Engineer: The target is a PRC-barrel domain-containing protein from Pseudomonadota: MSDMARENHGDLIASDRVEGTTVYNRQGERLGHISNFMVDKRSGQVRYAVLSFGGFLGMGSDHYPLPWSMLNYDTEKGGYVVDLAKDILDQAPRHLPDERPDYDDAYGRSVFHYYGLIYPW

The starting nanobody is: QVQLQESGGGLVQAGGSLRLSCAASGRTSGIVTMGWFRQAPGKEREFVAAVNLLTGETYYADSVKGRFTISRDNAKNTVFLQMNSLKPEDTAVYYCAGRFPSGSDDYLFDFDYWGKGTQVTVSS

In silico complex, binder last:
Amino acid sequence: MSDMARENHGDLIASDRVEGTTVYNRQGERLGHISNFMVDKRSGQVRYAVLSFGGFLGMGSDHYPLPWSMLNYDTEKGGYVVDLAKDILDQAPRHLPDERPDYDDAYGRSVFHYYGLIYPW
Amino acid sequence: QVQLQESGGGLVQAGGSLRLSCAASGRTSGIVTMGWFRQAPGKEREFVAAVNLLTGETYYADSVKGRFTISRDNAKNTVFLQMNSLKPEDTAVYYCAGRFPSGSDDYLFDFDYWGKGTQVTVSS
Repeated sequence: MSDMARENHGDLIASDRVEGTTVYNRQGERLGHISNFMVDKRSGQVRYAVLSFGGFLGMGSDHYPLPWSMLNYDTEKGGYVVDLAKDILDQAPRHLPDERPDYDDAYGRSVFHYYGLIYPW
Repeated sequence: QVQLQESGGGLVQAGGSLRLSCAASGRTSGIVTMGWFRQAPGKEREFVAAVNLLTGETYYADSVKGRFTISRDNAKNTVFLQMNSLKPEDTAVYYCAGRFPSGSDDYLFDFDYWGKGTQVTVSS
């Protein structure tokens, strides 16, 4: 039985089911996968899903923090869909996997405002 | 490279309704927010409503909350403003606007592209 055959019940999903999940654009093309979440230490809310995108054969990819509200789970694809055109990703905030910045409020504002979203914290 | 075309303005009695449309054409794939502003004679342009095209999140000026509803049609790159319970103070030219992403601490409602506007007149 593949991991895709496991059903989610209710309003929760296990974090190990989300990490590594494929991310698609709205045309159904694979963009990459979820590398990890960034979770608020106090509230427990997920603030970002970190997209691993780019490169070739797993080399040269970058990490793109995406505000969590941008992700929509698609049960038929077994993955997340983001409504992102290439033009938006070309200049989006990103970092190398091993050069993660502090996700402080200044960085968070730059990420959220890039995508036209209010930074609520 | 983006053109915004408003439609649906006109004359309506107080308490009535109008629905504005804004069609975006050209290089629209990079737009992250679309919204509506208005300008009455002798006043500065003011924000009315906006919708984030990536998430669907909506924003409203306090003066229109509960009366106006912004919505979108993703298939046509069109946004709508449903204006109910109109008042004489809603009389203005209504402008559609679009925002591209910015890598700086820009204001969320500092929009890049503007339509030519459509007149809304609410008579008492």

Analyst: All structures and binding outcomes here are computed predictions, not measurements.

Engineer: Numbering sequentially along each chain, can I order Thr55→Val + Gly103→Leu without worrying about losing binding?

Analyst: Yes, predicted binding holds steady. In CDR2, Val55 sits against the target's Ser69, Met70 and Leu117, as the similarly shaped threonine does. In CDR3, Gly103 only grazes target Tyr114, while leucine packs against it and Pro93. That brings no net gain, so the starting design remains the incumbent.

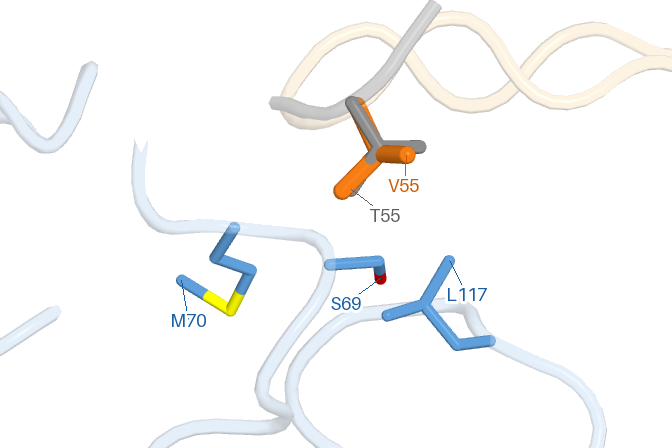
Thr55→Val, with the old side chain gray, the new one orange, and target Ser69, Met70 and Leu117 blue. Throughout, dashed lines are the polar contacts of just the one model drawn; only those that persist from model to model count as bonds in the text.

Engineer: Give a verdict on Pro101→Leu + Ser104→Leu: tighter, looser or the same?

Analyst: Far looser, by prediction. In the incumbent's CDR3, Pro101 rests on target Ile88 and Tyr114, while Ser104 has no lasting contact. The variant cannot be placed reliably. Proline's rigid ring may shape the loop, but either substitution could be responsible.

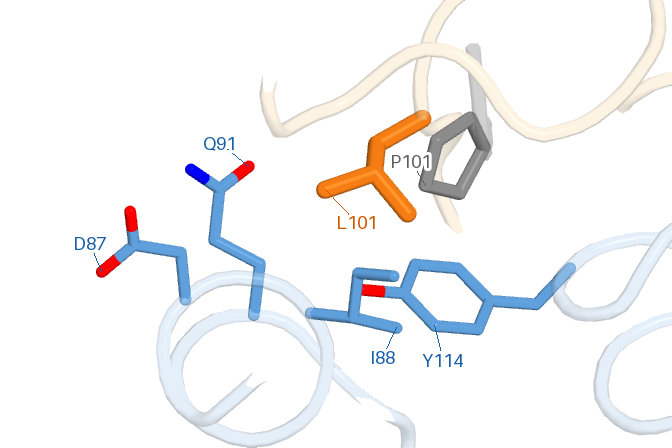
Pro101→Leu beside target Asp87, Ile88, Gln91 and Tyr114.

Engineer: If I drop Thr33→Ile + Ser102→Gly from the panel, am I missing a better binder?

Analyst: No, predicted binding falls sharply. CDR1 position 33 goes from brushing target Gly116 to packing against it, and CDR3 position 102 skims target Tyr114 either way. These contacts don't explain the loss.

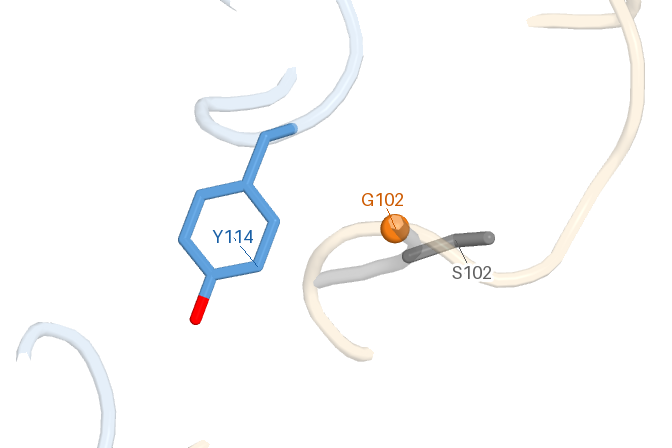
Ser102→Gly near target Tyr114.

Engineer: Can I order Ser29→Asn + Tyr59→Phe + Pro101→Trp without losing binding?

Analyst: No, a large drop is predicted. In the incumbent, Ser29 in CDR1 hydrogen-bonds to target Asp87, and Tyr59 in CDR2 lies against target Ile118. The variant's placement is too uncertain to assign contacts. That also happens with the earlier Pro101 replacement, which suggests the proline matters, though neither variant isolates it.

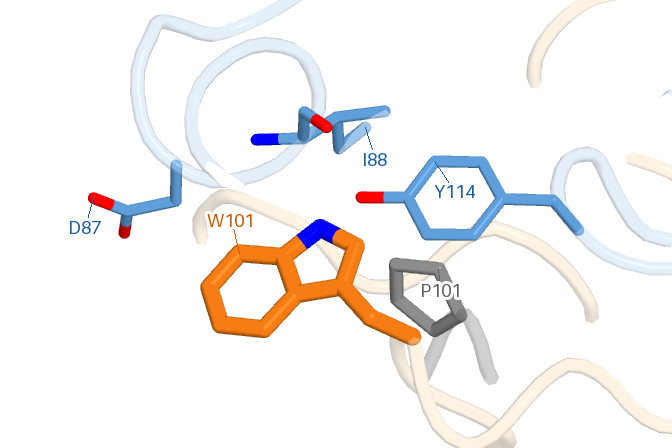
Pro101→Trp, laid onto the incumbent's pose, with target Asp87, Ile88 and Tyr114.

Engineer: Is Gly30→Ile + Ile31→Leu tighter, looser or the same?

Analyst: Tighter in the prediction, so this becomes the incumbent. Ile30 in CDR1 only brushes target Asp87 and Ile88, as glycine does, and Leu31 gains a faint contact with Ile88. So small a difference explains little, although replacing flexible glycine may steady the loop.

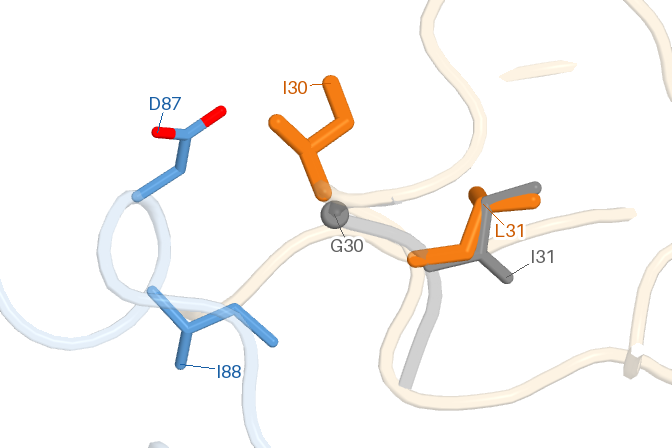
Gly30→Ile + Ile31→Leu beside target Asp87 and Ile88.

Engineer: Would dropping Arg27→Leu + Ser29→Phe mean missing a better binder?

Analyst: No, computed binding is much weaker. In CDR1, Arg27 forms a salt bridge with target Asp87, and Ser29 hydrogen-bonds to it. Their hydrophobic replacements offer a carboxylate neither charge nor hydrogen bond, and both lose steady contact. The binder's Thr55 also comes off target Ser69.

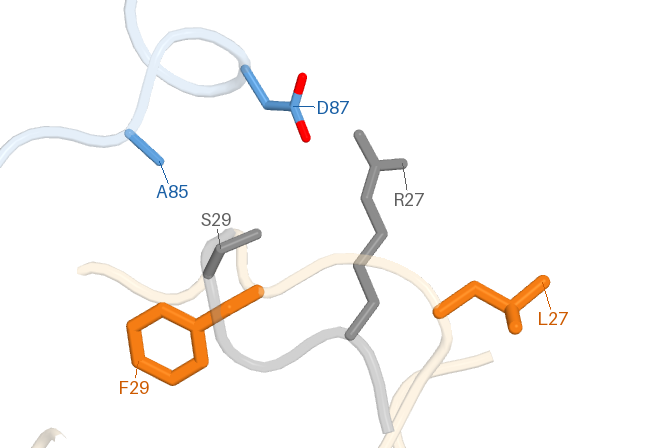
Arg27→Leu + Ser29→Phe near target Ala85 and Asp87.

Engineer: Can I order Gly103→Leu + Asp105→Lys without sacrificing binding?

Analyst: Yes, binding is predicted to improve, and both substitutions join the incumbent. Where Gly103 skims target Ser110 and Tyr114, leucine lays a hydrophobic side chain against Pro93 and Tyr114. Position 105 grazes target His113 with either charge, and the binder's Leu54 gains target Met70. Leu103 makes the same contacts in the first variant without a net benefit, so it cannot take sole credit.

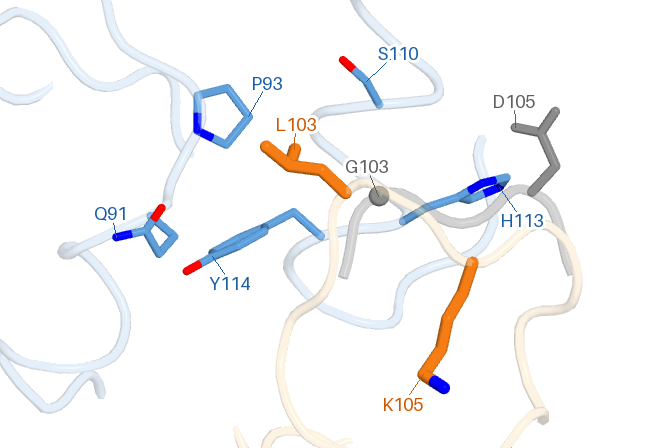
Gly103→Leu + Asp105→Lys with target Pro93, Ser110, His113 and Tyr114.

Engineer: What is the verdict on Tyr107→Ser + Phe109→Trp?

Analyst: About the same predicted binding, so the incumbent stays. Neither CDR3 position engages the target consistently, before or after, which may be why such different side chains are tolerated. The binder's Leu108 picks up target His113 without evident benefit.

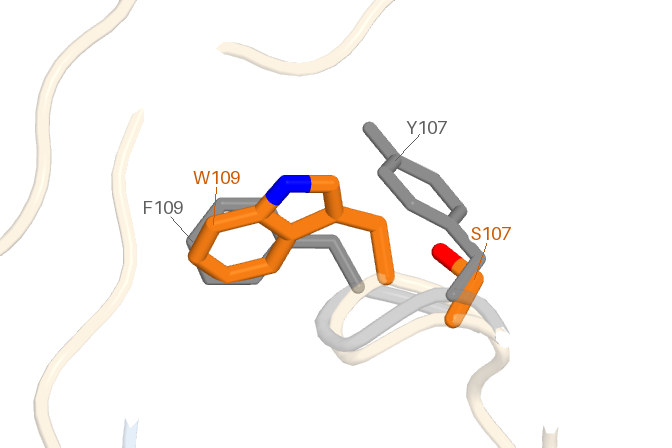
Tyr107→Ser + Phe109→Trp, with no target residue close enough to draw.

Engineer: Suppose I skip Arg27→Gln + Leu54→Val + Leu103→Trp. Do I miss a better binder?

Analyst: No, modelled binding declines steeply. Neutral Gln27 loses the salt bridge to target Asp87, and Ser29's hydrogen bond goes too. In CDR2, the shorter Val54 keeps target Met70 and Leu84 but no longer reaches Tyr115. Trp103 stays on target Tyr114 and trades Pro93 for a hydrogen bond to the Gln91 backbone, while Leu108 gains target His113. Releasing Asp87 is a plausible cause, but the other changes may contribute.

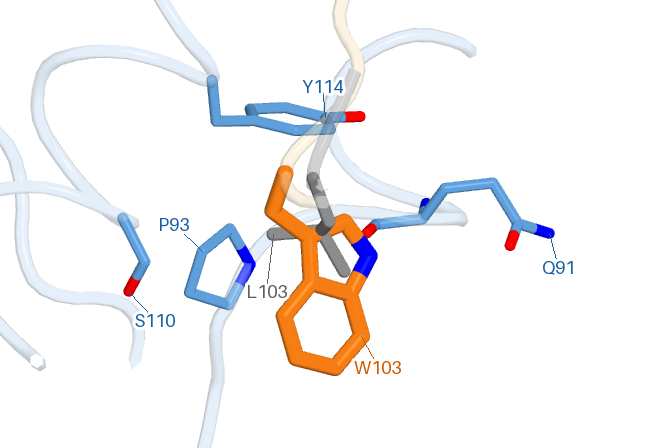
Leu103→Trp among target Gln91, Pro93, Ser110 and Tyr114.

Engineer: Can I order Val32→Pro + Leu108→Glu and expect to keep binding?

Analyst: No, it is predicted to be far weaker. Pro32 in CDR1 retains valine's contact with target Tyr115. Glu108 keeps target Leu117 and Ile118 but loses Gly116, and placing a charge against those hydrophobic side chains is probably costly. The binder's Arg27 also loses its salt bridge, perhaps because proline reshapes CDR1.

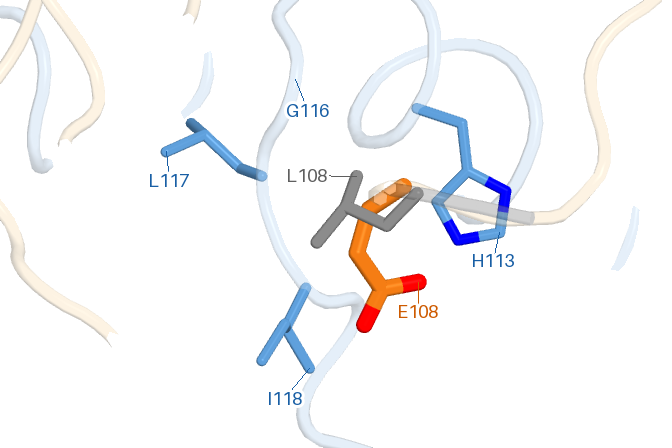
Leu108→Glu beside target His113, Gly116, Leu117 and Ile118.

Engineer: Tighter, looser or the same for Phe100→Leu + Ser104→Thr + Leu108→Ile?

Analyst: Tighter, as modelled, making this the new incumbent. CDR3 positions 100 and 104 have no stable target contact in either design. Ile108 keeps leucine's packing against target Gly116, Leu117 and Ile118 and adds His113. Its branching may fit better, but the other substitutions could act through loop shape.

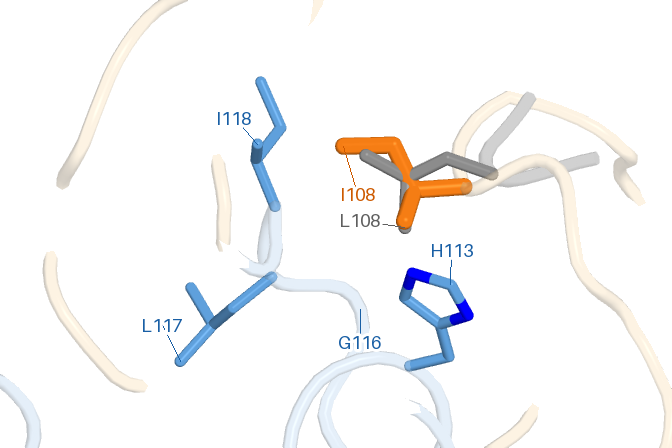
Leu108→Ile with target His113, Gly116, Leu117 and Ile118.

Engineer: Would leaving out Val32→Asp + Asn52→Tyr cost me a better binder?

Analyst: No, expected binding is far worse. The incumbent's Val32 rests on target Tyr115, while Asn52 in CDR2 hydrogen-bonds to the target backbone at Tyr115 and Gly116 and lies against Leu117. No reliable arrangement emerges for the variant. Aspartate may be too polar for its site, and tyrosine too bulky to approach that backbone.

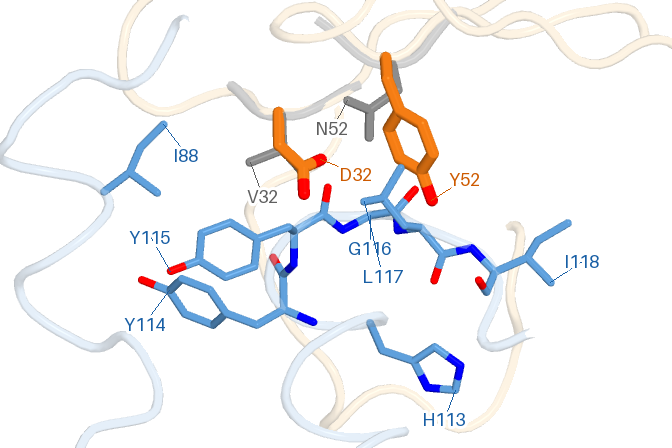
Val32→Asp + Asn52→Tyr, laid onto the incumbent's pose, with target Ile88, Tyr115, Gly116 and Leu117.

Engineer: Can I order Asn52→Glu + Leu53→Lys without risking binding?

Analyst: No, the predicted loss is large. Glu52 still meets target Leu117, but exchanges asparagine's hydrogen bonds for one to the Ile118 backbone. Lys53 loses leucine's light touch on target Asp83, and the binder's framework Lys76 loses its packing and salt bridge there. New contacts from binder Val32 and Thr33 to target Gly116 don't compensate. Asparagine's amide may be needed as a hydrogen-bond donor, a role a carboxylate cannot fill.

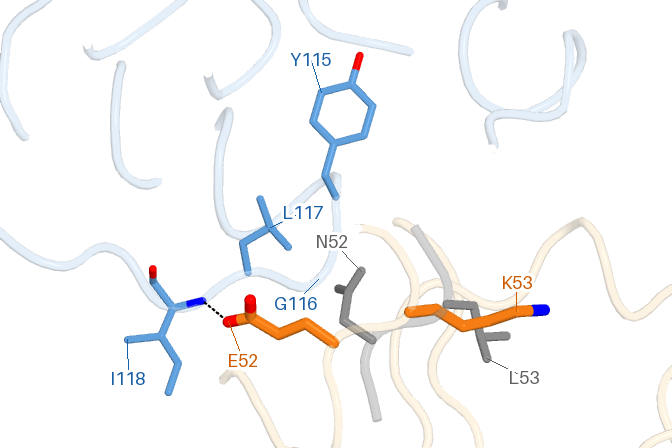
Asn52→Glu + Leu53→Lys near target Tyr115, Gly116, Leu117 and Ile118.

Engineer: Your verdict on Ser29→Asp + Leu53→Lys + Leu54→Asn?

Analyst: Looser, by prediction. Asp29 loses the hydrogen bond to target Asp87, which probably repels it, and merely brushes Ala85 and Ile88. Lys53 now forms a salt bridge with target Asp83. Asn54 keeps target Met70 and bonds to the Asp83 backbone, but gives up Leu84 and Tyr115. Binder Lys76 and Ile108 also lose packing against target Asp83 and Gly116, respectively. The new polar contacts apparently cannot repay these losses.

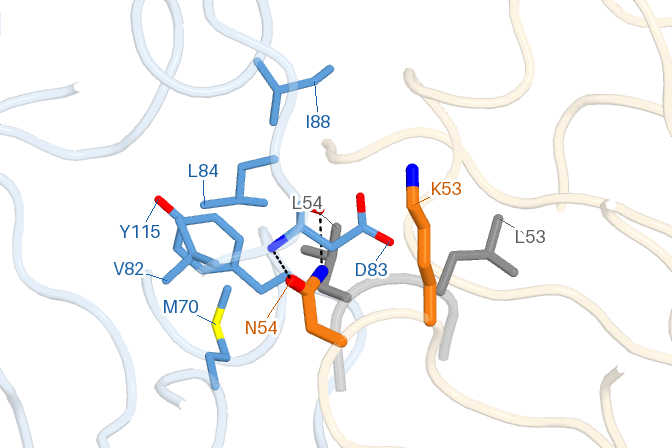
Leu53→Lys + Leu54→Asn with target Met70, Asp83, Leu84 and Tyr115.

Engineer: If I drop Lys105→Asp + Ile108→Leu, do I miss a better binder?

Analyst: No, predicted binding declines with these reversions. Where lysine only grazes target His113, Asp105 hydrogen-bonds to it and forms a salt bridge with target Arg109. Leu108 meets the same residues as isoleucine, so reaching His113 is not unique to either. Binder Leu54 loses target Met70, but otherwise the contacts don't account for the decline.

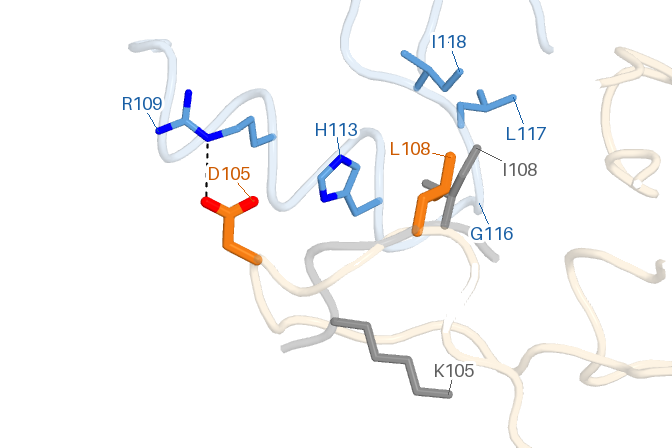
Lys105→Asp + Ile108→Leu with target Arg109, His113, Gly116, Leu117 and Ile118.

Engineer: Which design is best overall?

Analyst: The incumbent, carrying Gly30→Ile + Ile31→Leu + Phe100→Leu + Gly103→Leu + Ser104→Thr + Asp105→Lys + Leu108→Ile. It is predicted to bind far better than the start, with a confidently modelled interface: QVQLQESGGGLVQAGGSLRLSCAASGRTSILVTMGWFRQAPGKEREFVAAVNLLTGETYYADSVKGRFTISRDNAKNTVFLQMNSLKPEDTAVYYCAGRLPSLTKDYIFDFDYWGKGTQVTVSS

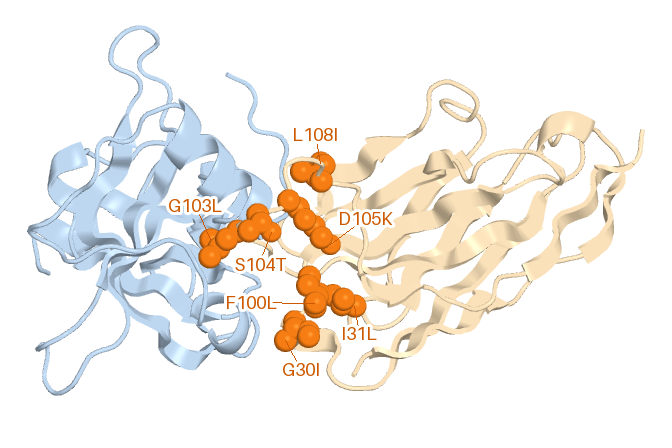
The whole complex, with the target pale blue, the binder pale orange and side chains that differ from the start as orange spheres.

Engineer: What does this target want from a binder?

Analyst: The predictions favor polar anchors alongside hydrophobic packing, though no substitution is tested alone. The binder's Arg27 and Ser29 hold target Asp87, and Lys76 pairs with target Asp83. Asn52 bonds to the target backbone at Tyr115 and Gly116, and Arg99 does so at His113.

For packing, they favor Val32 and Leu54 on target Tyr115, Pro101 and Leu103 on target Tyr114, and Ile108 and Tyr59 on target Ile118. Position 55 appears to accept threonine or valine. Ile30, Leu31, Leu100, Thr104 and Lys105 accompany gains despite little or no contact.

They disfavor variants that release target Asp87, replace the binder's Asn52 or Pro101, or put polar or charged side chains at its positions 32, 54 or 108. A new salt bridge is no guarantee of better predicted binding.